Side-chain replacements in a nanobody against a BrnT family toxin

The target is a bacterial toxin of the BrnT family. The site considered here combines parts of its helices and strands with loops that carry acidic, aromatic and glycine residues.

Target sequence: MKEIIFEWDENKNQLNKVKHRIDFEEAKTVFYDDDAILFDDPDHSLEEERFLILGITEHDKLCIVSHCYRGEDNIIRIISARKATKNETKTYIRFAGGGRL

The binder is a nanobody of 125 residues, with this starting sequence: QVQLVETGGGLVQAGGSLRLSCAASGRTSDLSRIAWFRQAPGTEREFVALILSNGSTLYADSVKGRFVISRDNDKNMAYLQMNSLKSEDTAIYYCGARSVAYYDGDGDLVADTYWGQGTQVTVSS

The two are predicted to dock like this:
Amino acid sequence: MKEIIFEWDENKNQLNKVKHRIDFEEAKTVFYDDDAILFDDPDHSLEEERFLILGITEHDKLCIVSHCYRGEDNIIRIISARKATKNETKTYIRFAGGGRL
Amino acid sequence: QVQLVETGGGLVQAGGSLRLSCAASGRTSDLSRIAWFRQAPGTEREFVALILSNGSTLYADSVKGRFVISRDNDKNMAYLQMNSLKSEDTAIYYCGARSVAYYDGDGDLVADTYWGQGTQVTVSS
Repeated sequence: MKEIIFEWDENKNQLNKVKHRIDFEEAKTVFYDDDAILFDDPDHSLEEERFLILGITEHDKLCIVSHCYRGEDNIIRIISARKATKNETKTYIRFAGGGRL
Repeated sequence: QVQLVETGGGLVQAGGSLRLSCAASGRTSDLSRIAWFRQAPGTEREFVALILSNGSTLYADSVKGRFVISRDNDKNMAYLQMNSLKSEDTAIYYCGARSVAYYDGDGDLVADTYWGQGTQVTVSS
């Protein structure tokens, strides 16, 4: 299996740190949350499909991370990261009764 | 496949502390998340805290700084240390757990969820 590689634009990383108090080194840790939720980014780029992942970072922040895949899907490019909204938080903490997702 | 049992509830004065325990038995190696919810009479079940298998935690704003969730994977236990208790913390506390997602026999990605029966916490003023 190919190694997963993270990449990003360092200028965007610095802007994201100022605006959201989250840098992309922290944001990448969301991808190791086994309970993270992946869904389509509604603001799709014409050139690349973008996705949102909702999960908890290594510093216990629930975050939404916008990203796309490159290479043979082994390269994850982080585009932006922010704290989850109240509605996104409800989605993440929901437990389904009856054993199905 | 997994059974959860809460213990440690009881009556405590405001400002006091209690420690809840959640014991998991059965096929517990696949659990990814253990959480505490609570429900007071006449209200909806409310999220309290969760802990992932990697140790990451999330707390409801109403308990942050007062409650600490932890887990001991070797003993299949999760704990909720409740400090500085207030009357509004009075509720039945439920332990819940969720498996790591897996593919079922039809090829669908699913996860199993489990709940305990609850333990009463009553905070008197």

Residues are numbered sequentially along each chain, without an antibody numbering scheme. Every structure and outcome below is a computer prediction, and none is measured in an experiment. Each design is made from, and compared with, the best one so far, called the working design.

Design 1. The replacement is Arg33→Tyr in the binder's CDR1. The arginine forms a salt bridge with target Asp35, hydrogen-bonds to the backbone of Tyr92, and lies against Tyr92 and Phe95. With tyrosine present, the binder's hold on the target is predicted to loosen greatly, so Arg33 stays. The variant cannot be placed reliably on the target. A likely reason is that a neutral, rigid ring cannot supply the positive charge that pairs with the aspartate.

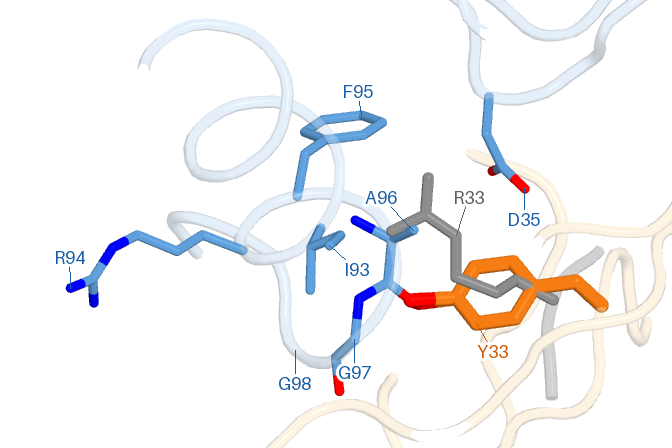
Arg33→Tyr is shown with the old side chain in gray, the new one in orange, and target residues, including Asp35 and Phe95, in blue. Dashes in these pictures mark polar contacts in a single prediction; the text follows the consensus of the predictions, so the two can differ.

Design 2. Ser56→Thr alters a CDR2 residue that only grazes target Ile56, Thr57 and Asp60. In essence, the replacement pushes predicted binding sharply downward, and it is discarded. No dependable model of the complex emerges. Branching next to the backbone may suit this loop poorly, but the light contacts of the serine do not explain so large an effect.

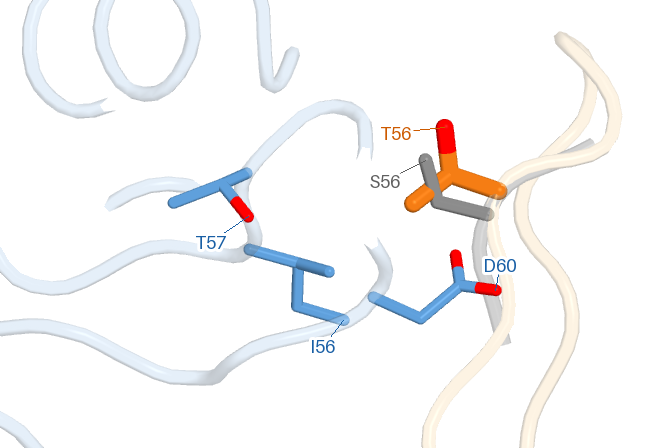
Ser56→Thr is shown beside target Ile56, Thr57 and Asp60.

Design 3. Asn54→Ser shortens a CDR2 side chain in marginal contact with target Tyr32. The predicted outcome for engagement of the target is an improvement, and this becomes the working design. Ser54 makes no lasting contact with the target, so the contacts leave the gain unexplained. The smaller residue may simply fit the loop better.

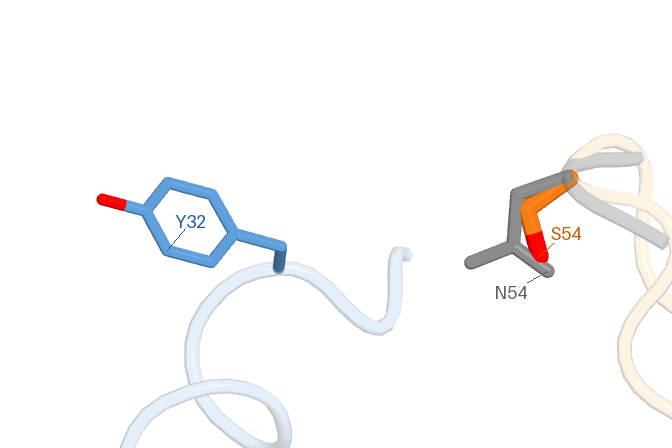
Asn54→Ser is shown near target Tyr32.

Design 4. Ala35→Ile enlarges a CDR1 side chain that rests on target Phe95. Computationally, the binder carrying isoleucine binds less favorably than the working design, and Ala35 is retained. Ile35 still meets Phe95. Elsewhere, binder Arg33 stops packing against target Tyr92, while binder Leu52 gains contact with target Asp33. The added bulk probably disturbs the fit of neighboring side chains.

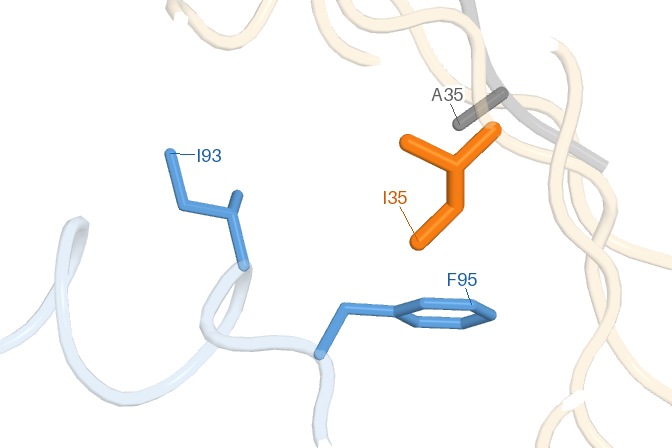
Ala35→Ile is shown with target Ile93 and Phe95.

Design 5. Ser56→Arg returns to the CDR2 serine that lightly touches target Ile56, Thr57 and Asp60. If arginine is introduced here, binding is expected to improve, and the replacement joins Ser54 in the working design. Arg56 hydrogen-bonds to the backbone of target Thr29 and Ile56 and lies along Ile56, Thr57 and Glu58. Its length and terminal hydrogen-bond donors plausibly let it reach backbone oxygens that serine and threonine cannot. This appears to outweigh losses in CDR3, where Asp108 gives up a salt bridge to target Arg100, and binder Ala111 and Thr113 lose hydrogen bonds to the target backbone at Gly99 and Ala96, respectively.

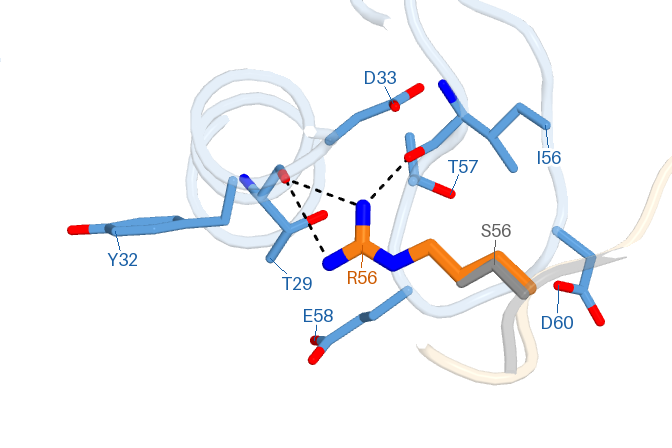
Ser56→Arg is shown among target residues including Thr29, Ile56, Thr57 and Glu58.

Design 6. Leu50→Asp and Leu58→Asn are made together in CDR2. Leu50 brushes target Ile56, Tyr92 and Ile93, while binder Leu58 sits against target Leu62. With both replacements present, the modelled hold on the target loosens severely, and the leucines are kept. The binder's position becomes uncertain. Polar groups are costly to strip of water beside hydrophobic residues, which may explain the loss, although neither replacement can be blamed separately.

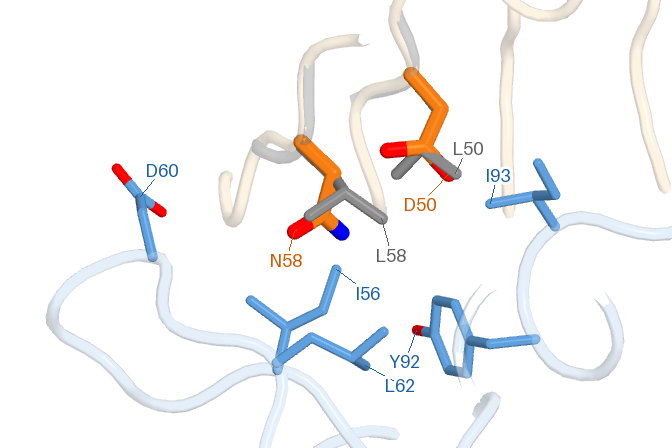
Leu50→Asp and Leu58→Asn are overlaid on the earlier pose with target Ile56, Asp60, Leu62, Tyr92 and Ile93.

Design 7. Ser32→Asp changes a CDR1 residue that hydrogen-bonds to target Asp35. Put simply, the replacement drives computed binding far downward, so the serine remains. No trustworthy binding arrangement is found. The new carboxylate cannot donate a hydrogen bond as a hydroxyl can, and it probably repels the target aspartate.

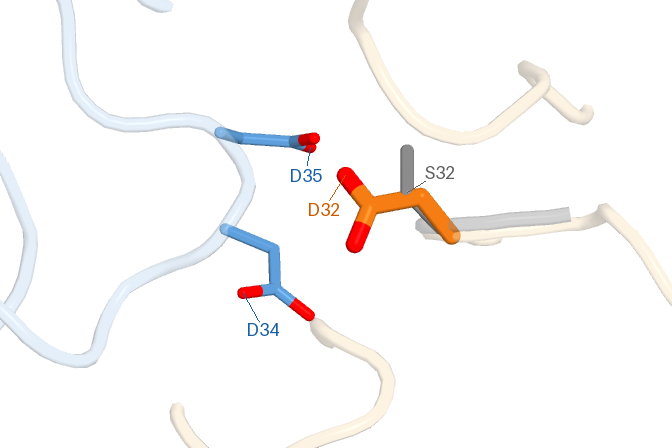
Ser32→Asp is overlaid on the earlier pose beside target Asp34 and Asp35.

Design 8. Leu58→Tyr puts an aromatic ring in place of the CDR2 leucine that contacts target Leu62. The predicted result for engagement is a large loss, and the working design is unchanged. The modelled complex is too uncertain to assign contacts. Tyrosine may be too large or too polar for a spot that accommodates leucine.

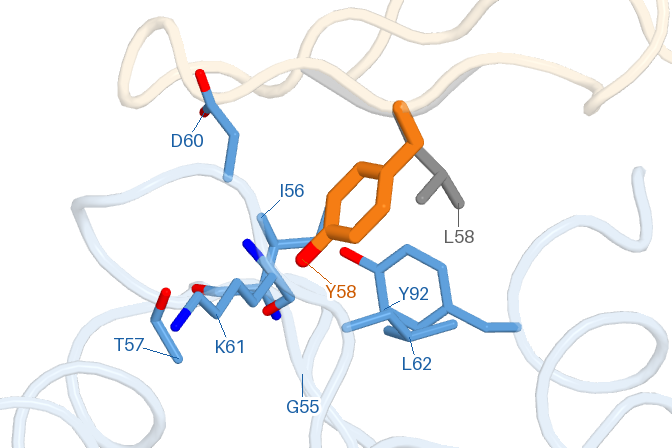
Leu58→Tyr is overlaid on the earlier pose among target residues including Ile56, Asp60, Leu62 and Tyr92.

Design 9. Arg33→Lys exchanges one basic residue for another where CDR1 pairs with target Asp35, bonds to the Tyr92 backbone and touches Tyr92 and Phe95. By computation, the lysine variant binds much less favorably than the working design and is set aside. Lys33 touches Asp35 and Phe95 but makes neither the salt bridge nor the hydrogen bond. Binder Arg98 also loses its salt bridge to Asp35 and its packing against Phe95, although binder Asp108 and Ala111 regain their links to target Arg100 and Gly99. Together with the tyrosine result, this suggests that the position needs arginine's flat guanidinium group, which combines charge with several hydrogen-bond donors.

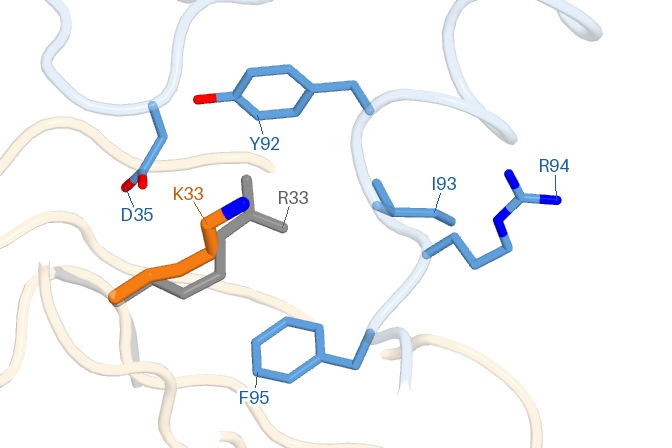
Arg33→Lys is shown with target Asp35 and Tyr92 through Phe95.

Design 10. Arg56→His replaces the CDR2 arginine that bonds to the backbone of target Thr29 and Ile56 and runs along Ile56 through Glu58. If histidine is introduced, binding is predicted to weaken, so Arg56 is kept. His56 touches target Glu58 and hydrogen-bonds to Asp60, but the backbone bonds and the remaining packing disappear. Like serine and threonine, histidine seems to lack the necessary reach.

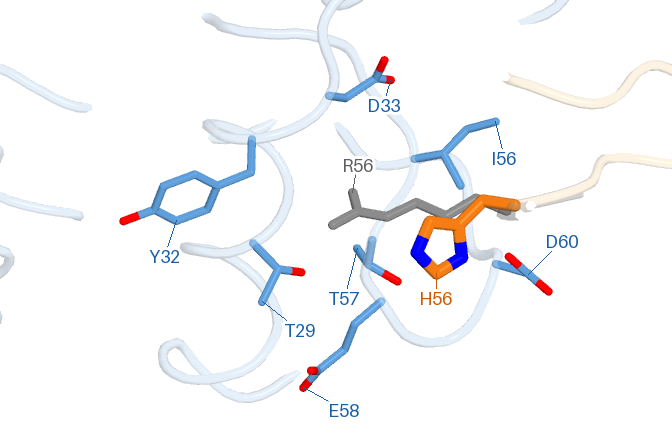
Arg56→His is shown among target residues including Thr29, Ile56, Glu58 and Asp60.

Design 11. Leu52→Glu in CDR2 is combined with Val110→Ser in CDR3. The leucine lies against target Asp35 and Ile56, and the valine against target Gly99. In effect, the pair pushes predicted binding steeply downward, and neither is adopted. The binder shifts on the target, Glu52 sits near the like charge of target Asp34, and Ser110 has no stable contact. Binder Leu109 also parts from target Leu101. Repulsion and lost hydrophobic contact are both plausible causes, and this design cannot separate them.

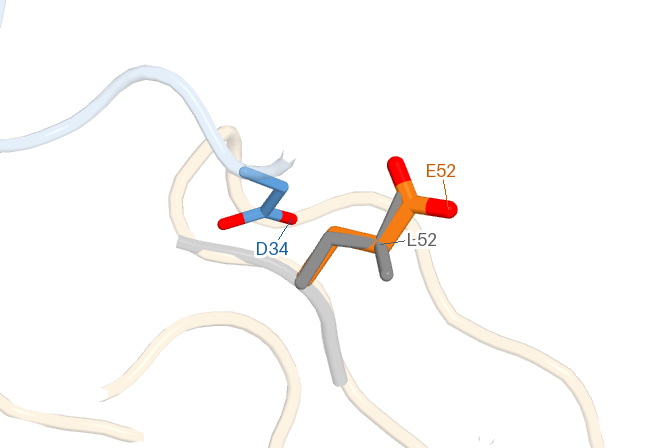
Leu52→Glu is shown near target Asp34, with the earlier binder overlaid on the variant's pose.

Design 12. Gly96→Asn adds a side chain at a CDR3 position that just reaches target Phe95. The modelled outcome for engagement is a large loss, and glycine stays. Asn96 finds no consistent partner, and the binder moves. Its Phe37 and Leu52 gain contacts with target Ile93 and Asp33, but its Arg33 loses the Asp35 salt bridge, the Tyr92 hydrogen bond and the contact with Phe95. There is probably too little room for asparagine near that target ring.

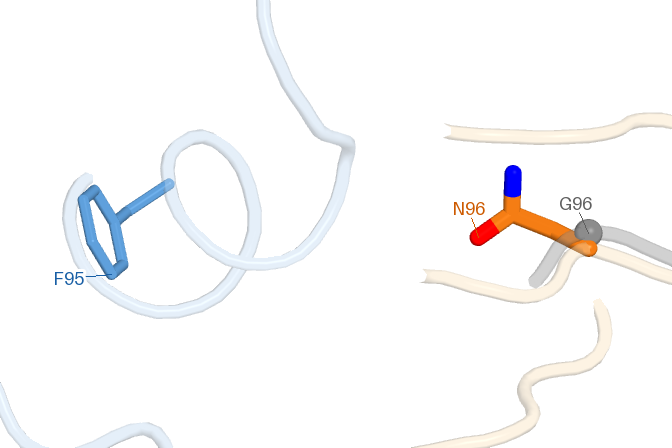
Gly96→Asn is shown beside target Phe95.

Design 13. Ser32→Glu revisits the CDR1 serine that hydrogen-bonds to target Asp35. Computationally, the binder carrying glutamate compares very unfavorably with the working design and is dropped. It has no reliable placement on the target. Since aspartate and glutamate behave alike despite their different lengths, negative charge is the likely difficulty.

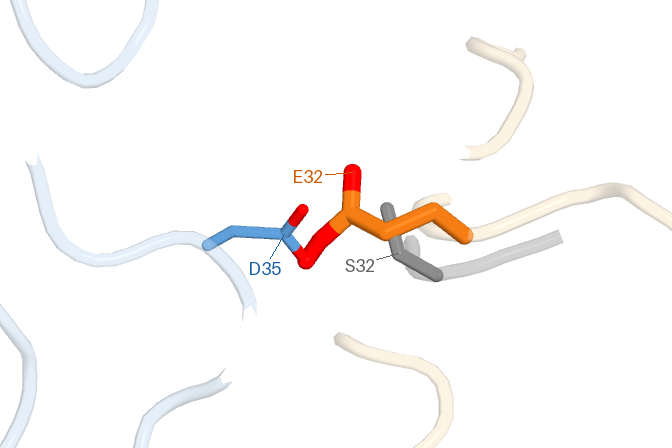
Ser32→Glu is shown with target Asp35.

Design 14. Tyr102→Thr and Thr113→Ser are made together in CDR3. The tyrosine has no persistent target contact, while Thr113 rests against target Phe95. Provided both replacements are present, the binder's hold is predicted to tighten, and both enter the working design. Thr102 likewise has no steady partner, whereas Ser113 keeps the Phe95 contact and restores the hydrogen bond to the backbone of target Ala96. Binder Arg98 now bonds to the backbone of target Arg94 and touches Leu101, and binder Asp108 again pairs with target Arg100. The smaller residues may let CDR3 settle more closely, but neither can be credited alone.

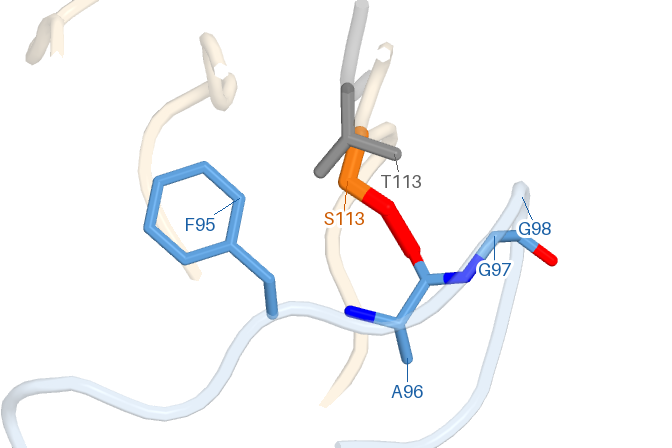
Thr113→Ser is shown with target Phe95, Ala96, Gly97 and Gly98.

Design 15. Ser113→Asn enlarges the CDR3 residue that touches target Phe95 and bonds to the Ala96 backbone. Overall, the replacement moves predicted binding downward, and Ser113 is retained. Asn113 preserves both interactions and adds packing against Ala96. However, binder Arg98 and Tyr103 lose hydrogen bonds to the target backbone at Arg94 and Leu38, and binder Leu109 leaves target Ile37. A local gain thus appears to cost the fit of the wider loop.

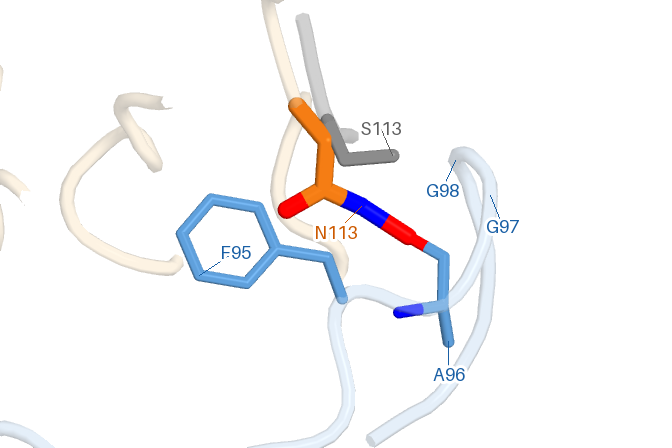
Ser113→Asn is shown beside target Phe95 through Gly98.

Design 16. Leu58→Ile in CDR2 accompanies Ala111→Leu in CDR3. Leu58 contacts target Leu62, while the alanine touches target Leu101 and shares a backbone hydrogen bond with Gly99. If both replacements are introduced, binding is expected to weaken greatly, so neither is carried forward. The complex cannot be modelled with confidence. Altered branching at position 58 or crowding at position 111 could be responsible, even though both remain hydrophobic.

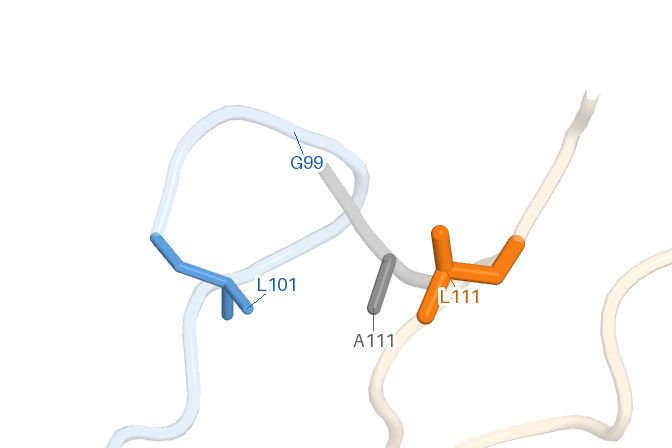
Ala111→Leu is overlaid on the earlier pose with target Gly99 and Leu101.

The best design overall is design 14, which carries Asn54→Ser, Ser56→Arg, Tyr102→Thr and Thr113→Ser. It is predicted to bind far better than the starting nanobody, and its interface is modelled with confidence.

Final sequence: QVQLVETGGGLVQAGGSLRLSCAASGRTSDLSRIAWFRQAPGTEREFVALILSSGRTLYADSVKGRFVISRDNDKNMAYLQMNSLKSEDTAIYYCGARSVATYDGDGDLVADSYWGQGTQVTVSS

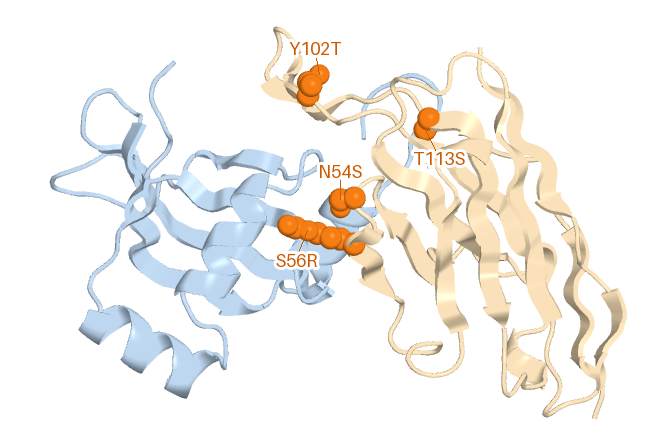
The final complex is shown with the target in pale blue, the binder in pale orange, and side chains that differ from the start as orange spheres.

For this target, the predictions favor a binder organized around target Asp35 and Phe95. The aspartate is met by binder Arg33 and Arg98 and by the neutral Ser32. The phenylalanine is surrounded by those arginines together with binder Ala35, Phe37, Ser113 and Trp115. Small residues are preferred near this ring: alanine at binder position 35, glycine at 96 and serine at 113, the last adopted together with Thr102.

In CDR2, the predictions favor serine at 54, a long arginine at 56 to reach the target backbone, and leucines at 50, 52 and 58 against target Tyr92, Ile56 and Leu62. Binder Thr57 hydrogen-bonds to target Asp60, and CDR3 residues 108 to 111 hold the target's tail from Gly99 to Leu101. The predictions disfavor acidic side chains facing target Asp34 and Asp35, extra bulk around Phe95, and polar substitutes for the leucines. Even conservative exchanges, such as lysine for binder Arg33, can carry a large predicted cost.